Mutating a nanobody against a bacterial BolA family regulator

A tyrosine projects from a helix of the target, a bacterial BolA family transcriptional regulator, offering a binder both a broad aromatic face and a hydroxyl group. Around it lie a histidine, an arginine and a valine on the same helix, a glycine-rich loop and the edge of a sheet. The binder is a nanobody of 123 residues.

Target sequence: MISAQKIQSLVETAFPGSQVEAEDTTGTNDHFQLTVVSSAFQGKGMVERHRMIYGVLGSAIGGAIHALSLKTQTPEEAKKLS

Starting nanobody: QVQLVESGGGLVQAGGSLRLSCAASGFTDSILTSGWYRQAPGKEREFVAAILWIIGRTYYADSVKGRFTISRDNAKNTVYLQMNSLKPEDTAVYYCAVSSRIVTRDAGPYDYWGQGTQVTVSS

The structures are models, and each verdict on whether a mutation helps, hurts or leaves binding alone comes from computation, not experiment. Residues are numbered sequentially along each chain, without an antibody numbering scheme.

At the start, the nanobody's CDR2 sets Ile54 and Ile55 against the helix carrying the target's Tyr54. CDR3 runs alongside the target's His66 and Leu68, pairing with them backbone to backbone. All mutations are in the nanobody, and each variant is made from and compared with the parent sequence, the best design so far.

1. R101L changes a CDR3 arginine that rests against the target's Ser69. The mutation is predicted to strengthen binding, and the variant becomes the parent sequence. Leu101 keeps the same contact. A shorter, uncharged side chain may be cheaper to hold against the sheet, though the contacts alone do not explain the gain.

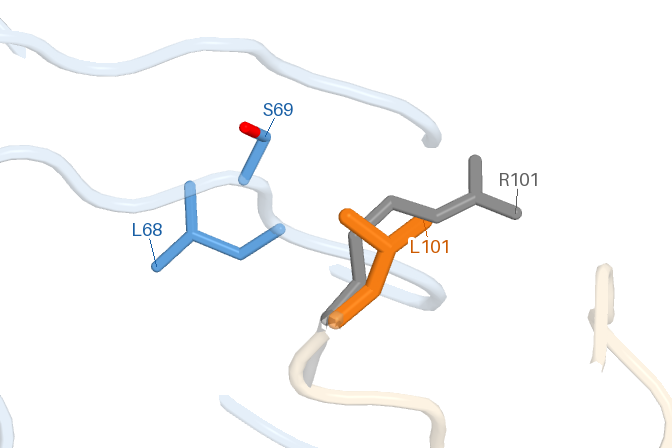
R101L beside the target's Leu68 and Ser69, with the old side chain gray, the new one orange and target residues blue. The close-ups each come from a single predicted structure, whose polar contacts are dashed; the description keeps to bonds found in a majority of the models.

2. D106E+P109E alters CDR3 residues that have no consistent contact with the target. The pair is computed to be unfavorable and is dropped. Glu106 reaches the target's His31, and Glu109 grazes His31 and Ala67. However, the nanobody's Thr104 and Arg105 lose hydrogen bonds to the target's backbone, and Thr104 leaves the target's Ile61. The new contacts seem to cost the loop its established ones.

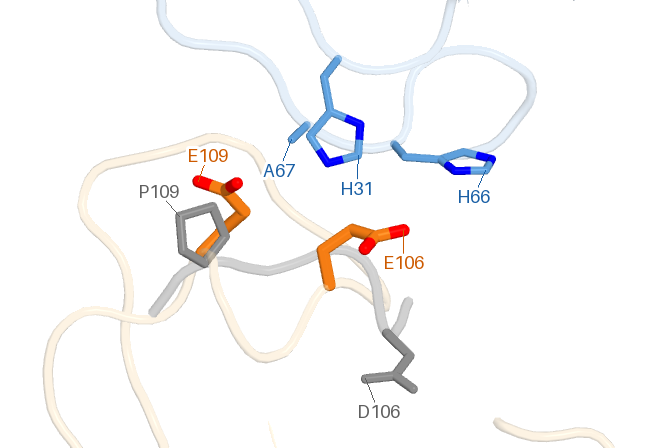
D106E+P109E with the target's His31, His66 and Ala67.

3. D106E alone lengthens the noncontacting aspartate by one methylene. It is predicted to weaken binding, so the parent sequence stays. Glu106 finds no lasting partner. The nanobody's Leu101 gains contact with the target's Leu68, but its Ala107 loses a backbone hydrogen bond to the target's His31, which suggests a small rearrangement of the loop.

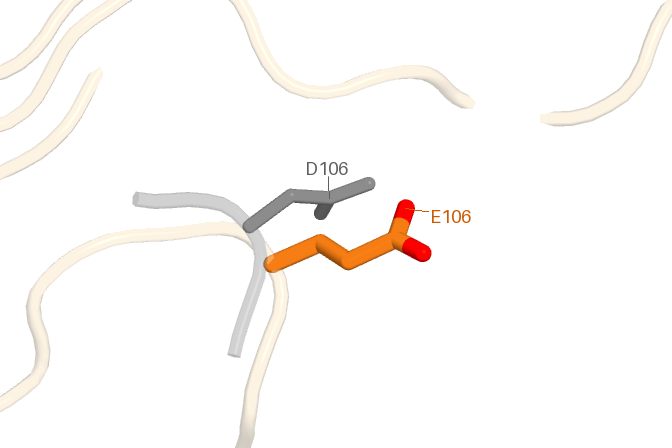
D106E, with no target residue near enough to be drawn.

4. R105F replaces a CDR3 arginine that hydrogen-bonds to the backbone of the target's Gly62. The change is computed to be unfavorable and is set aside. Phe105 lies against the target's Gly62 and His66, and the nanobody's Ala107 again loses its bond to His31. A phenyl ring cannot donate a hydrogen bond, and in this loop arrangement its packing apparently does not compensate.

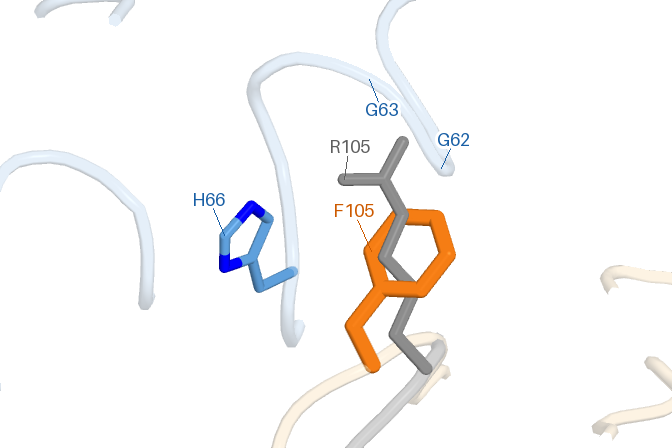
R105F near the target's Gly62, Gly63 and His66.

5. D29E extends a CDR1 aspartate that only brushes the target's Met46. Predicted binding is essentially unchanged, and the parent sequence is retained. Glu29 makes the same glancing contact. The bond from the nanobody's Ala107 to His31 disappears here too, so its loss is a doubtful explanation for the two preceding results.

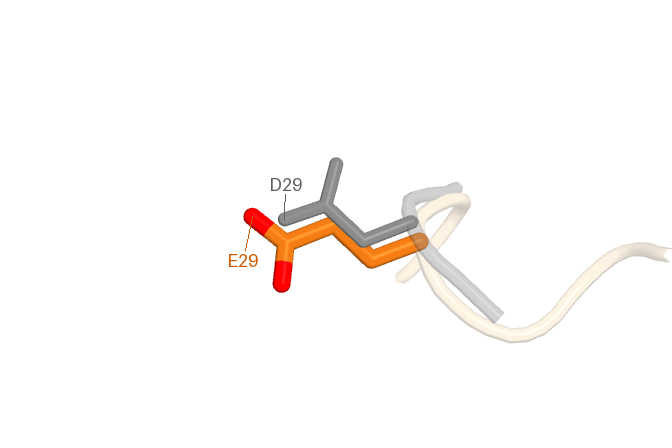
D29E, which has no target residue within drawing distance.

6. I54E puts an acid in place of the CDR2 isoleucine that nestles among the target's Val47, His50, Arg51 and Tyr54, with a backbone hydrogen bond to Arg51. This is predicted to strengthen binding and is carried forward. Glu54 keeps the backbone bond and most of the packing, and adds hydrogen bonds to the target's His50 and Tyr54. The nanobody's Ile55 now touches Arg51, while Ala107 lets go of His31. Glutamate probably fits because its methylenes cover the helix while its carboxylate reaches the polar groups around it.

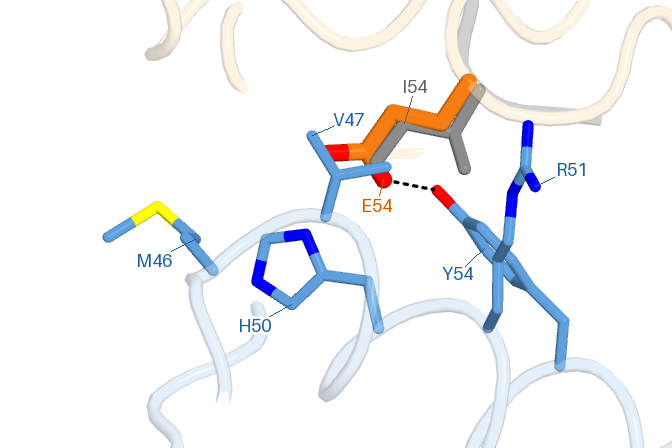
I54E among the target's Met46, Val47, His50, Arg51 and Tyr54.

7. D106E+P109E is tried on the new parent sequence, where Asp106 and Pro109 still lack stable target contacts. It is computed to be strongly unfavorable and is discarded. Glu106 hydrogen-bonds to the target's His66 and Glu109 to His31. Yet the nanobody's Thr104 again loses Ile61 and a bond to the His66 backbone, and Ala107 comes away from His66. New hydrogen bonds appear to be poor compensation for unseating the middle of CDR3.

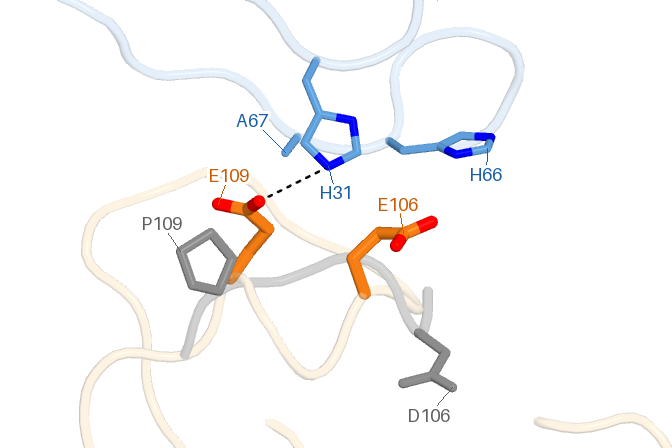
D106E+P109E shown with the target's His31, His66 and Ala67.

8. I55R+R105K changes both main binding loops. Ile55 touches the target's Arg51 and Tyr54, while Arg105 lies against His66 and hydrogen-bonds to it and to the backbone of Gly62 and Gly63. The variant is predicted to weaken binding greatly and is not kept. It yields no reliable model of the complex. Arg55 might repel the target's Arg51, and lysine may not reproduce arginine's spread of hydrogen bonds, but the effects cannot be separated.

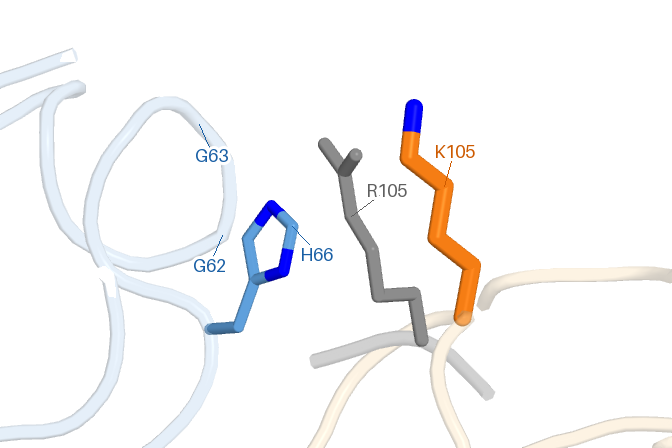
R105K beside the target's Gly62, Gly63 and His66.

9. R105F is tested alone in the Glu54 background, removing the same arginine with its bonds to the target's Gly62, Gly63 and His66. The computed effect is strongly unfavorable, and the parent sequence stands. The nanobody can no longer be placed with confidence. The penalty exceeds that in variant 4, perhaps because the arginine anchors the loop more extensively here.

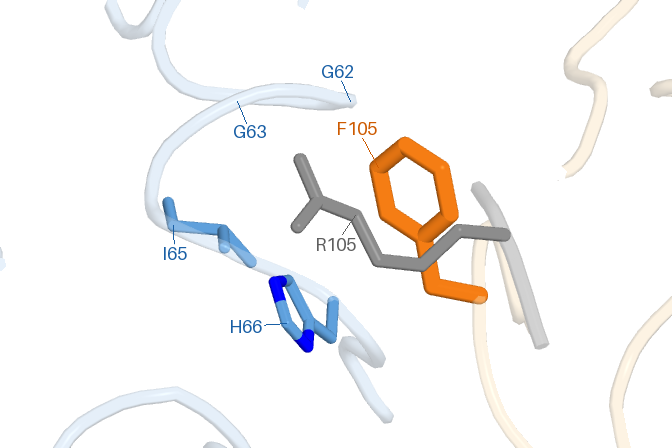
R105F with the target's Gly62, Gly63, Ile65 and His66.

10. E54I+R105F+P109E removes Glu54's hydrogen bonds to the target's His50 and Tyr54, replaces Arg105 at the glycine-rich loop, and changes the noncontacting Pro109. The combination is predicted to strengthen binding and becomes the parent sequence. The nanobody shifts on the target. Ile54 regains its original contacts, Phe105 covers the target's Ile61, Gly62 and His66 and pairs with the His66 backbone, and Glu109 hydrogen-bonds to His31. The nanobody's Leu52 and Val103 now meet the target's Tyr54, while Ile102 moves from that tyrosine to Ser69, which Leu101 leaves. CDR3 seems to have slid into a register that suits the phenyl ring. No single mutation can be credited.

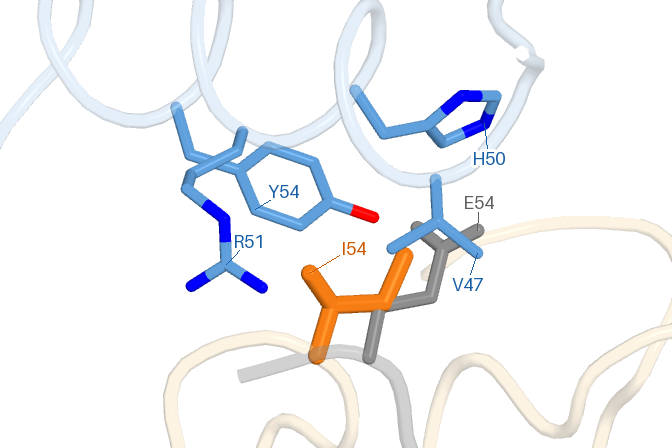
E54I among the target's Val47, His50, Arg51 and Tyr54.

11. D29G+D106E changes Asp29, which has no persistent target contact, and Asp106, which now leans on the target's His66. The pair is computed to be favorable and is adopted. Gly29 stays clear of the target, while Glu106 touches His31 and His66 and hydrogen-bonds to the latter. Unlike in variant 3, the acid starts beside a partner, so extra reach may now be useful. A contribution from Gly29 cannot be excluded.

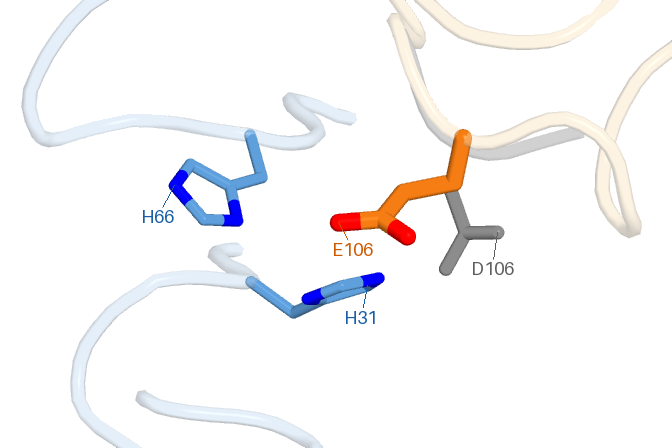
D106E with the target's His31 and His66.

12. L52I swaps a CDR2 leucine that contacts the target's Tyr54 for its isomer. This is predicted to weaken binding sharply and is rejected. No dependable binding pose emerges. Isoleucine branches closer to the backbone, so shape, and not just hydrophobicity, probably matters here.

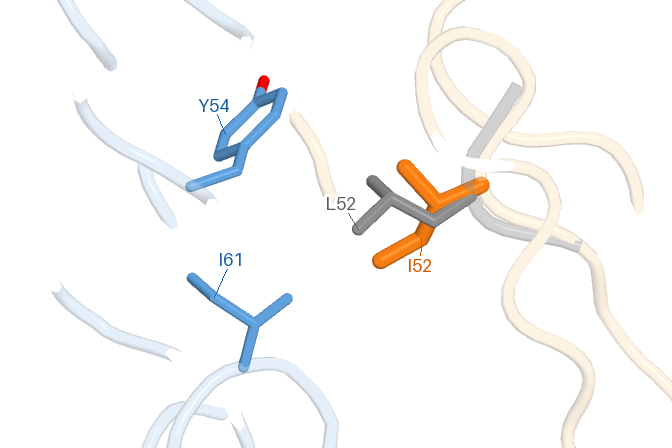
L52I near the target's Tyr54 and Ile61.

13. R57Q+F105N replaces Arg57 of CDR2, which hydrogen-bonds to the backbone of the target's Gly58, and Phe105, which covers Ile61 and Gly62. The variant is computed to be highly unfavorable and goes no further. Gln57 holds no contact, and Asn105 only skims His66. The nanobody's Ile102 returns to the target's Tyr54 and Leu68 as Val103 leaves the tyrosine. CDR3 appears to slip back toward its old register, though either mutation could be responsible.

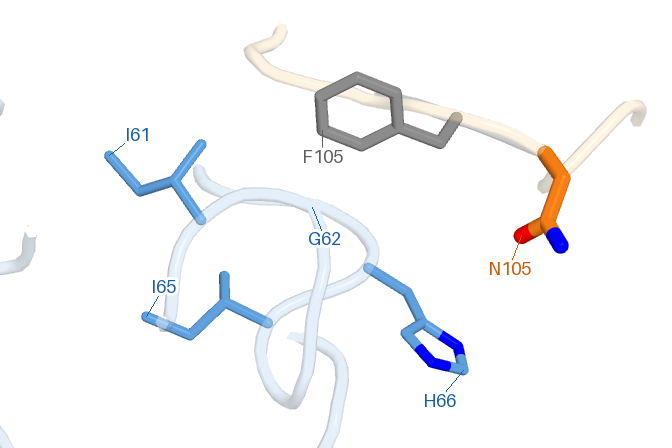
F105N beside the target's Ile61, Gly62, Ile65 and His66.

14. V103Y+E109Q alters Val103, which touches the target's Tyr54 and pairs with the Leu68 backbone, and Glu109, which hydrogen-bonds to His31. A large weakening of binding is predicted, leaving the parent sequence in place. The modelled complex is too uncertain to show contacts. Tyrosine may be too bulky for valine's space, and glutamine gives up the charge next to His31, but neither is tested alone.

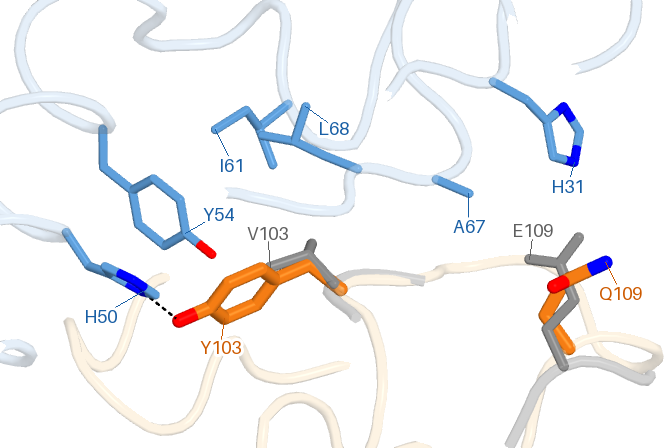
V103Y+E109Q with the target's His31, His50, Tyr54, Ile61, Ala67 and Leu68.

15. F105R+E106D restores the starting residues where Phe105 covers the target's Ile61 and Gly62 and Glu106 bonds to His66. The reversion is computed to be strongly unfavorable and is not retained. Arg105 makes only slight contact with Gly62 and His66, and Asp106 bonds to His31 instead. The nanobody's Leu52 and Val103 leave the target's Tyr54, and Ile102 returns to it. Together with variant 13, this suggests that Phe105 helps hold the shifted register.

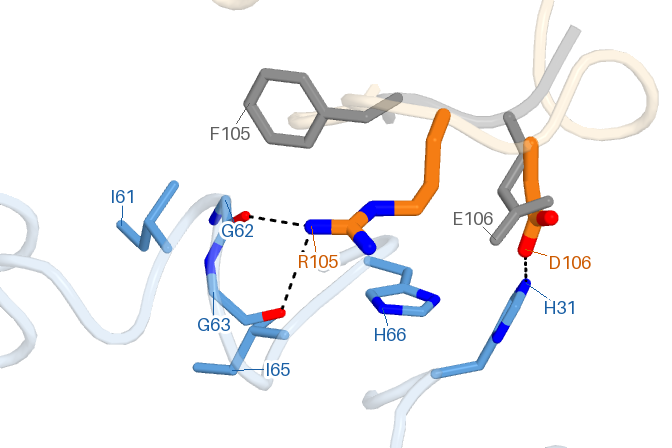
F105R+E106D with the target's His31, Ile61, Gly62, Gly63, Ile65 and His66.

16. I55V trims a carbon from a CDR2 isoleucine resting on the target's Tyr54. The mutation is computed to be about neutral, so the parent sequence keeps Ile55. Valine preserves the contact, implying that the extra carbon adds little.

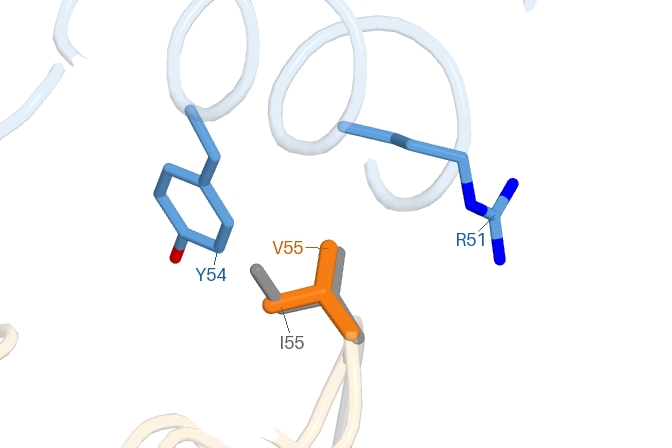
I55V beside the target's Arg51 and Tyr54.

17. I54V makes the same trim next door, where isoleucine touches the target's Val47, His50, Arg51 and Tyr54. It is predicted to weaken binding and is left out. Val54 still contacts Arg51 and Tyr54 and forms a backbone hydrogen bond to Arg51, but loses Val47 and His50. Isoleucine and glutamate both reach those residues, so side-chain length is the likely requirement.

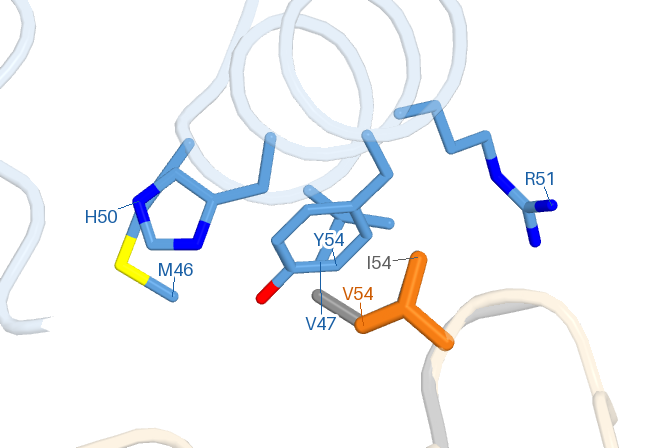
I54V among the target's Met46, Val47, His50, Arg51 and Tyr54.

The best design overall is variant 11, which differs from the start by D29G+R101L+R105F+D106E+P109E. It is predicted to bind far more strongly than the starting nanobody, and its interface is modelled with confidence.

Final nanobody: QVQLVESGGGLVQAGGSLRLSCAASGFTGSILTSGWYRQAPGKEREFVAAILWIIGRTYYADSVKGRFTISRDNAKNTVYLQMNSLKPEDTAVYYCAVSSLIVTFEAGEYDYWGQGTQVTVSS

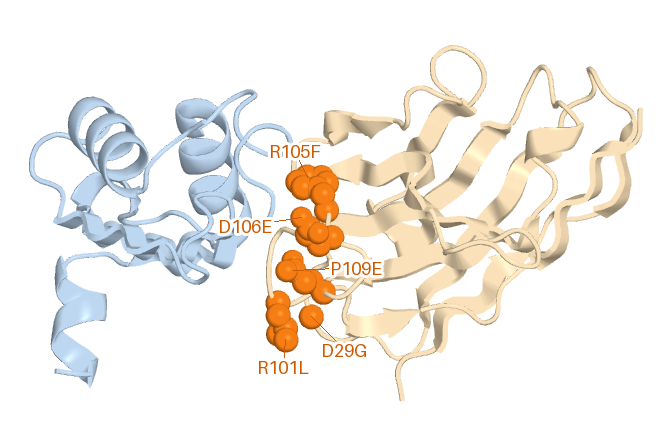
The whole final complex, with the target pale blue, the nanobody pale orange and side chains that differ from the start as orange spheres.

For this target, the predictions favor surrounding its Tyr54 with aliphatic side chains: leucine at nanobody position 52, isoleucine or valine at 55, and valine at 103. Nanobody position 54 needs enough length to reach the target's Val47 and His50, which isoleucine provides, as does glutamate in the earlier pose. The target's glycine-rich loop offers backbone hydrogen bonds to the nanobody's Arg57 and Tyr59.

In CDR3, the favored arrangement pairs the backbones of Val103 and Phe105 with the target's Leu68 and His66, lays the phenyl ring over Ile61 and Gly62, and directs Glu106 and Glu109 toward the target's His66 and His31. Leucine is preferred to arginine at 101 in the starting pose. The predictions argue against isoleucine at 52 and valine at 54 and, less certainly, against arginine at 55 or tyrosine at 103. They also discourage adding Phe105 or the CDR3 glutamates while the loop stays in its original register, since these residues appear to pay off only once it shifts.